The target is a Bet v I/major latex protein domain-containing protein from Triticinae, the group that includes wheat. The site is a patch of β-strands and adjoining loops, mixing hydrophobic and polar side chains.

Target sequence: MASQLVESHRAGAEVHKGNDICKKKTIELLEELDLPKGLFPMDDIEEVGHNCESGFVWMLQKKKNEHMFNKLNQTVSYDTEVTAFVEKGKMKKVTGVKVEDLYSLVEVYVDESSANEVTIKTDNGLSDIHDAAVFAPGE

The binder is a nanobody, starting from: QVQLQESGGGLVQAGGSLRLSCKASGITFSEFDTTWYRQAPGKERELVALITKGGLPMTVDSVKGRFTISRDNVQNTVYLEMNNLKPEDTAVYYCNALNYKAGLDYWGQGTQVTVSS

All structures and outcomes here come from computation, not measurement. Initially, the binder's CDR2 lies against target Asn73, Gln74, Tyr103, Leu126 and Ser127, with further contacts from CDR1, CDR3 and the framework. Each mutant is built on the best design so far, the incumbent, and compared with it.

## Mutant 1

Asp33→Glu in CDR1 is predicted to be strongly deleterious. Asp33 hydrogen-bonds to target Tyr103 and rests against it, whereas the mutant cannot be placed reliably. The charge is unchanged, so the extra methylene probably puts the carboxylate out of position.

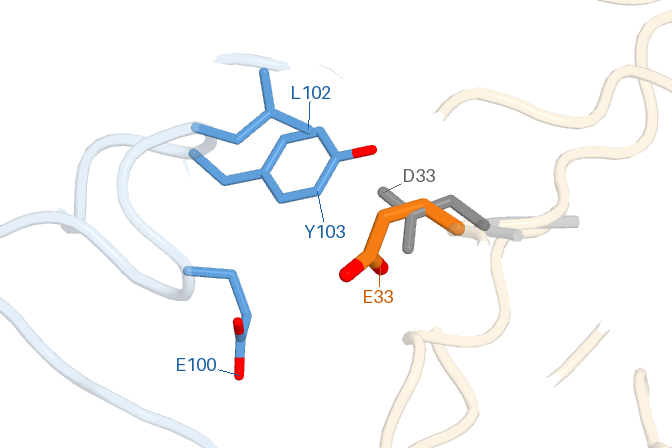
Asp33→Glu near target Tyr103, with the old side chain gray, the new one orange and target residues blue. Here and below, any dashes link polar atoms that lie close in one sampled model; a bond that most other predictions lack is treated as absent in the text.

## Mutant 2

Tyr100→Phe in CDR3 is predicted to be neutral and is not kept. Either ring lies against target Leu102, suggesting that the hydroxyl adds little.

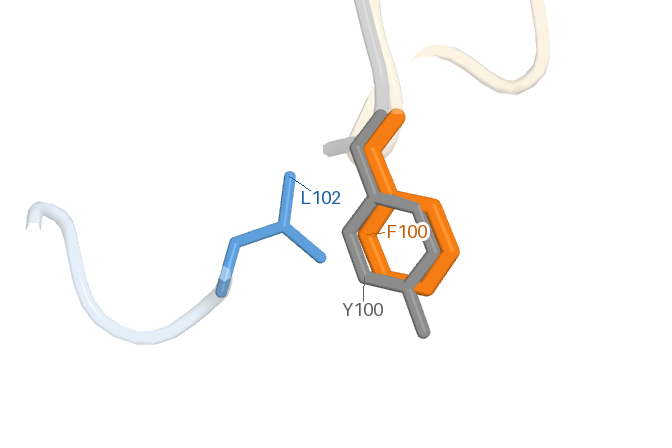
Tyr100→Phe beside target Leu102.

## Mutant 3

Together, Gly54→Asn and Leu56→Ile in CDR2 are computed to be highly unfavorable. In the incumbent, the Gly54 backbone hydrogen-bonds to target Asn73, and Leu56 sits against target Gln74 and His130. The mutant has no dependable binding geometry, and this pair alone cannot show which edit is responsible.

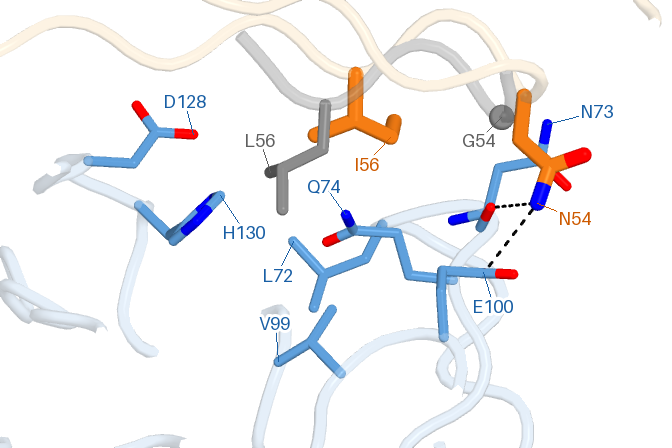
Gly54→Asn and Leu56→Ile with target Asn73, Gln74 and His130.

## Mutant 4

Gly54→Arg is predicted to be beneficial and gives a new incumbent. The backbone hydrogen bond to target Asn73 survives, while the long, positive side chain forms a salt bridge with Glu100 in a target loop. That pairing, which glycine cannot offer, likely explains the gain. Binder Lys64 also picks up contact with target Ile129.

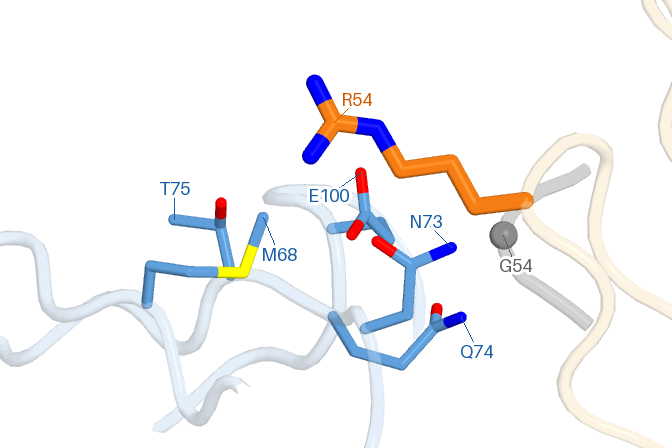
Gly54→Arg with target Asn73 and Glu100.

## Mutant 5

Thr52→Gly in CDR2 is predicted to be strongly deleterious. Thr52 hydrogen-bonds to target Gln74 and leans on target Tyr103. Glycine has no side chain for either job and may also loosen the loop, which could be why no convincing complex emerges.

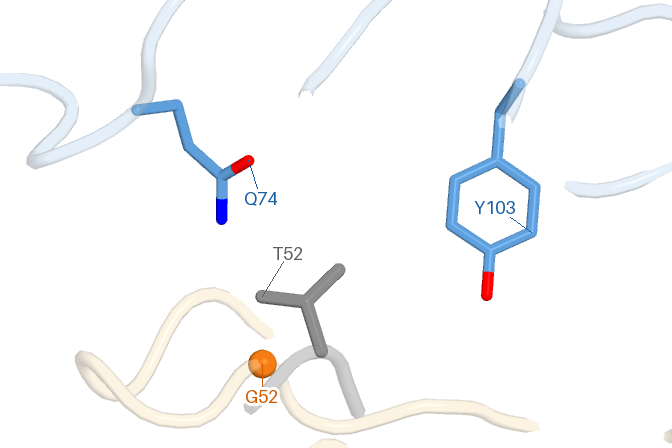
Thr52→Gly near target Gln74 and Tyr103.

## Mutant 6

Thr59→Ser in CDR2 is predicted to be neutral, so threonine stays. The hydrogen bond to target Ser127 runs from backbone to backbone, and serine preserves it. Binder Lys64 trades its contact with target Ile129 for closer engagement of target Ser127, with no evident net effect.

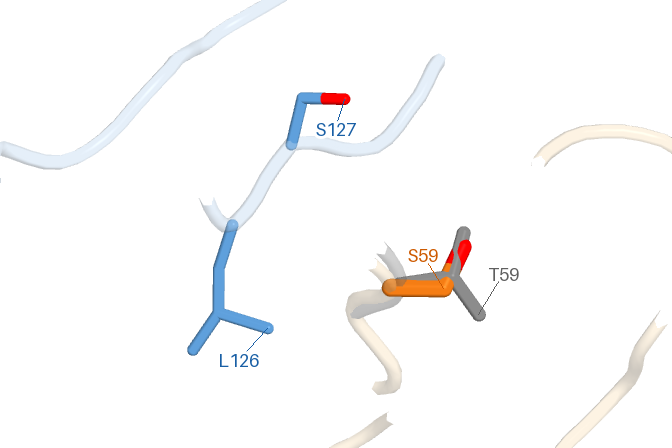
Thr59→Ser alongside target Leu126 and Ser127.

## Mutant 7

Leu56→His is computed to be highly unfavorable. Histidine retains leucine's contacts with target Leu72 and Gln74 and adds a hydrogen bond to target Asp128. Binder Met58 and Val60 gain contacts too, although binder Thr52 loses its packing with target Tyr103. These changes do not readily explain so large a drop; perhaps a polar ring fits this spot poorly.

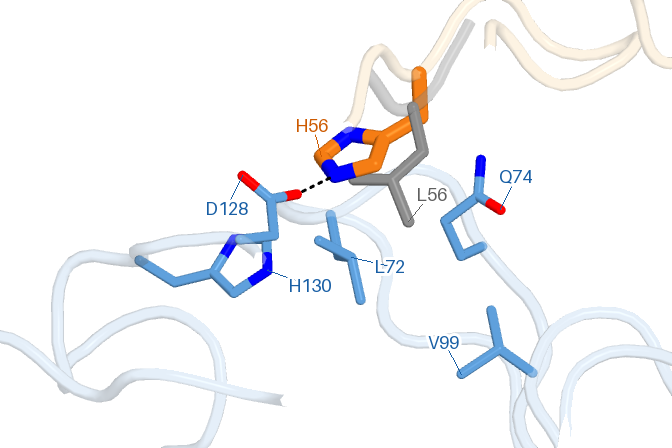
Leu56→His among target Leu72, Gln74 and Asp128.

## Mutant 8

Leu50→Thr in CDR2 is computed to be favorable and is carried forward. Like leucine, threonine touches target Tyr103 and Leu126. Binder Met58 now reaches that tyrosine too, and binder Lys64 exchanges its contact with target Ile129 for a hydrogen bond to the target's Ser127 backbone. The smaller residue may let its neighbors settle more snugly.

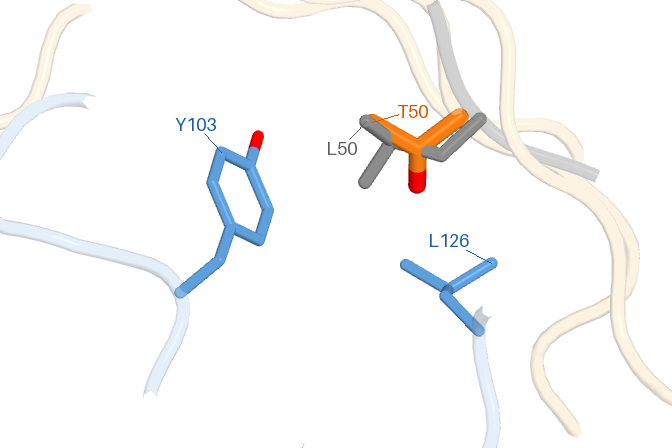
Leu50→Thr with target Tyr103 and Leu126.

## Mutant 9

The combination of Arg54→Gly and Ala102→Glu is predicted to be deleterious. Glycine keeps the backbone bond to target Asn73 but gives up the salt bridge to target Glu100. Binder position 102, in CDR3, has no persistent contact either way. Given mutant 4, the lost arginine is the likelier cause, though the glutamate may contribute.

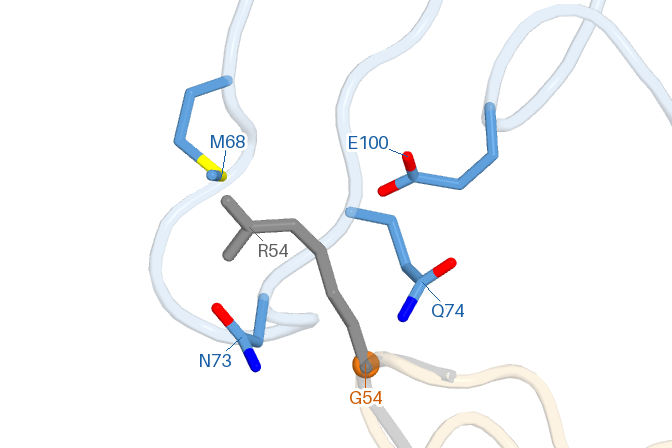
Arg54→Gly near target Asn73 and Glu100.

## Mutant 10

Thr50→Tyr is predicted to be strongly deleterious. Threonine fits against target Tyr103 and Leu126, but with tyrosine the binder has no trustworthy placement. A space that accepts leucine and prefers threonine is probably too tight for an aromatic ring.

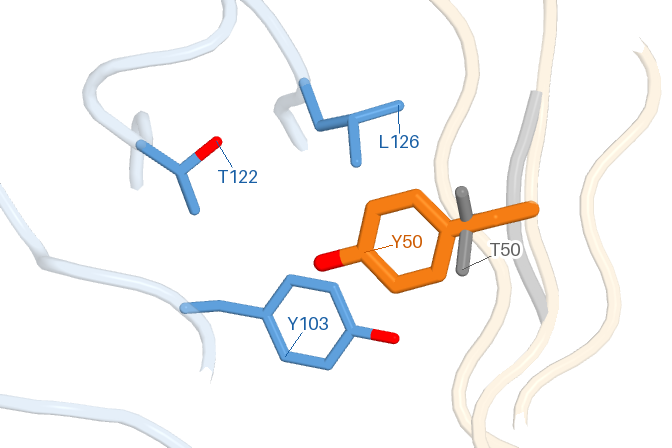
Thr50→Tyr laid onto the earlier design's pose, with target Tyr103, Thr122 and Leu126.

## Mutant 11

Pro57→Arg in CDR2 with Tyr100→His in CDR3 is computed to be favorable, and both edits enter the incumbent. Binder position 57 only grazes target Asp128 before and after, and histidine rests on target Leu102 as tyrosine did. Arginine might benefit from the nearby negative charge, but no salt bridge appears. The contacts leave the gain unexplained, and neither edit can take sole credit.

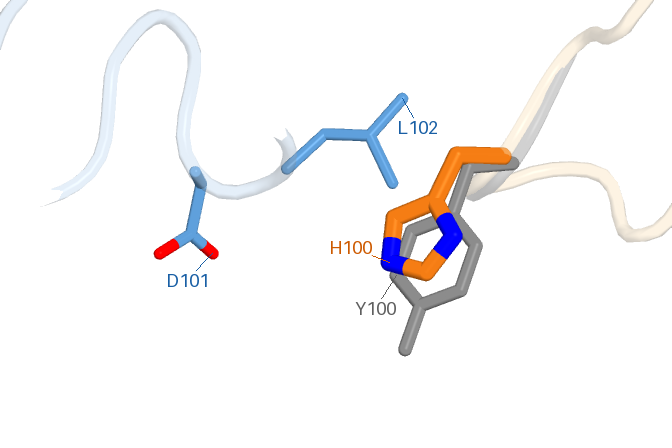
Tyr100→His beside target Asp101 and Leu102.

## Mutant 12

Pairing Thr59→Glu with Leu98→Asp is computed to be unfavorable. Glu59 maintains the backbone bond to target Ser127 but brings negative charge close to target Asp128. In CDR3, Asp98 loses leucine's light touch on target Leu102. Repulsion, lost hydrophobic contact or both could be responsible.

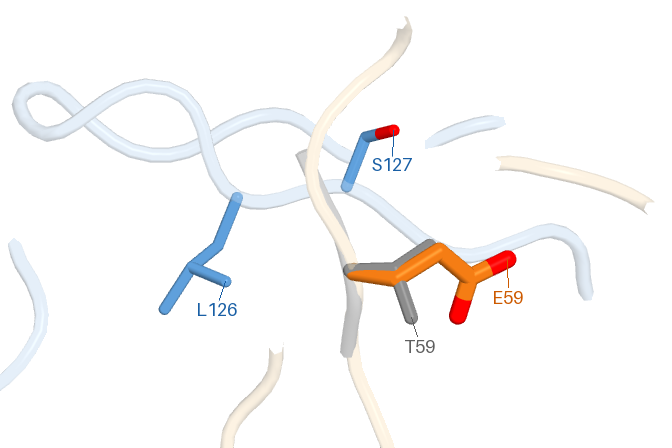
Thr59→Glu alongside target Leu126 and Ser127.

## Mutant 13

Leu98→Ile is predicted to be deleterious. The glancing contact with target Leu102 disappears, and binder Arg54 no longer nestles against target Asn73. Since the isomers are similarly hydrophobic, shape seems to matter, perhaps through the way it positions CDR3.

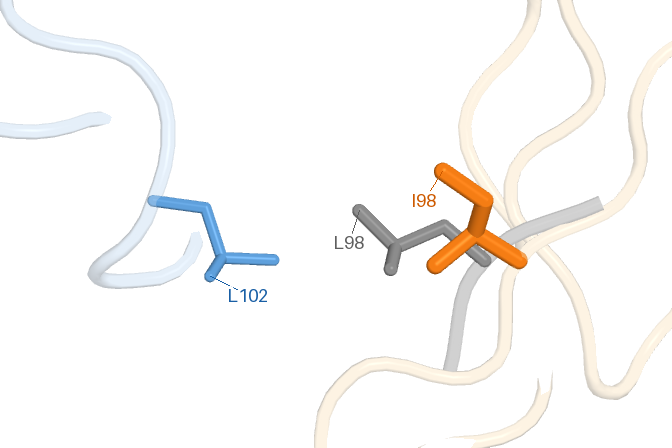
Leu98→Ile near target Leu102.

## Mutant 14

His100→Asp is predicted to be neutral, leaving histidine in place. Even this small, charged residue keeps the contact with target Leu102, so an aromatic ring appears unnecessary here.

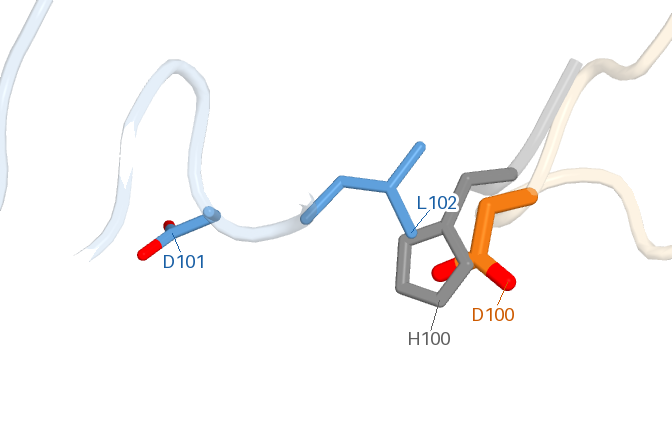
His100→Asp beside target Asp101 and Leu102.

## Mutant 15

Leu98→Pro is computed to be unfavorable. Again the faint contact with target Leu102 is lost. So marginal a contact may not be the whole explanation, and proline could also distort the backbone at the base of CDR3.

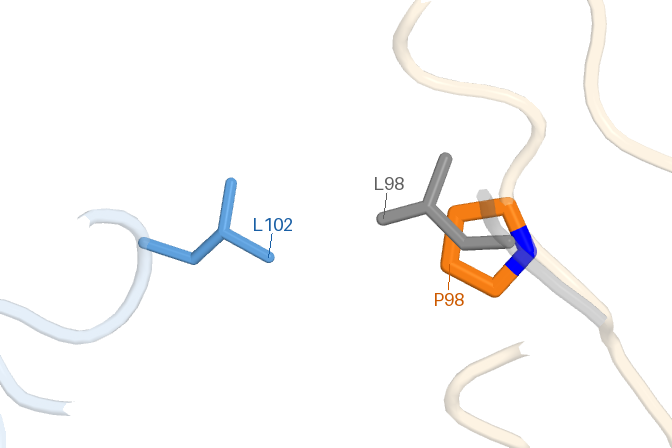
Leu98→Pro near target Leu102.

## Mutant 16

Arg54→Lys is predicted to be neutral, and the incumbent keeps arginine. Lysine reproduces the backbone bond to target Asn73 and the salt bridge to target Glu100. What counts appears to be a positive charge on a long side chain.

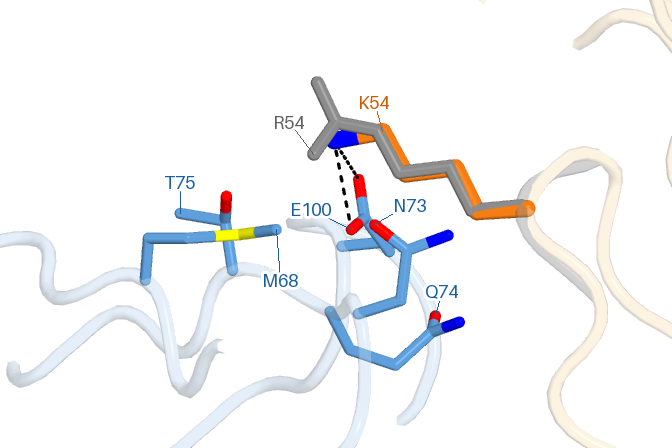
Arg54→Lys with target Asn73 and Glu100.

## Mutant 17

On its own, Leu56→Ile is predicted to be strongly deleterious. Isoleucine still meets target Gln74 and adds target Leu72, while binder Met58 reaches target Asp128. However, binder Arg54 loses its backbone bond to target Asn73, and binder Thr50 and Lys64 lose packing with target Tyr103 and Ser127, respectively. Branching close to the backbone may shift CDR2, and could also account for mutant 3.

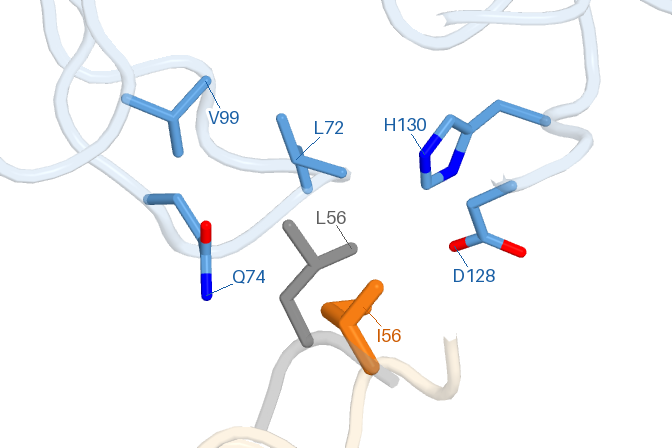
Leu56→Ile among target Leu72, Gln74 and Asp128.

## What this target wants

The best design is mutant 11, which carries Leu50→Thr, Gly54→Arg, Pro57→Arg and Tyr100→His. Its interface is modelled with confidence, and it is computed to be far more favorable than the start.

Final sequence: QVQLQESGGGLVQAGGSLRLSCKASGITFSEFDTTWYRQAPGKERELVATITKRGLRMTVDSVKGRFTISRDNVQNTVYLEMNNLKPEDTAVYYCNALNHKAGLDYWGQGTQVTVSS

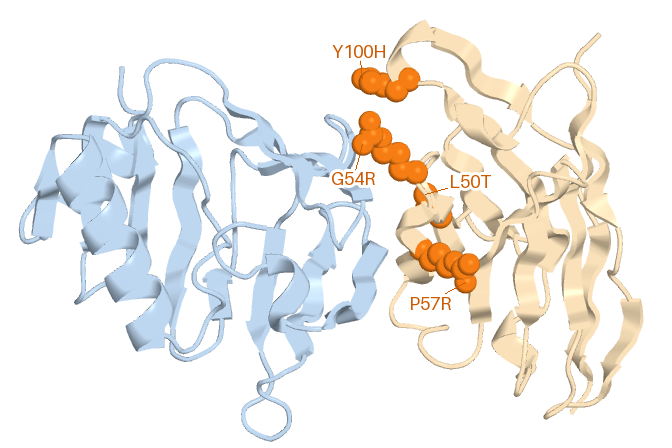
The final complex, with the target pale blue, the binder pale orange and side chains that differ from the start as orange spheres.

The predictions favor an interface built around CDR2, with compact Thr50 and flexible Met58 covering target Tyr103 and Leu126. Short polar side chains supply hydrogen bonds: binder Asp33 to target Tyr103, and binder Thr52 to target Gln74. Arginine or lysine at binder position 54 pairs with target Glu100, and leucine is the preferred residue tried at binder positions 56 and 98.

Binder position 59 holds target Ser127 through its backbone and accepts threonine or serine, while binder position 100 tolerates varied side chains. Framework Leu47, Asp61 and Lys64 meet target Leu126, Lys121 and Ser127, respectively, though no edit tests their importance.

On the binder, the predictions argue against lengthening Asp33, putting a bulky ring at position 50, removing the side chain at 52 and, less certainly, placing an acid near target Asp128. Even leucine-to-isoleucine swaps are computed to be costly at binder positions 56 and 98, so preserve shape as well as chemistry.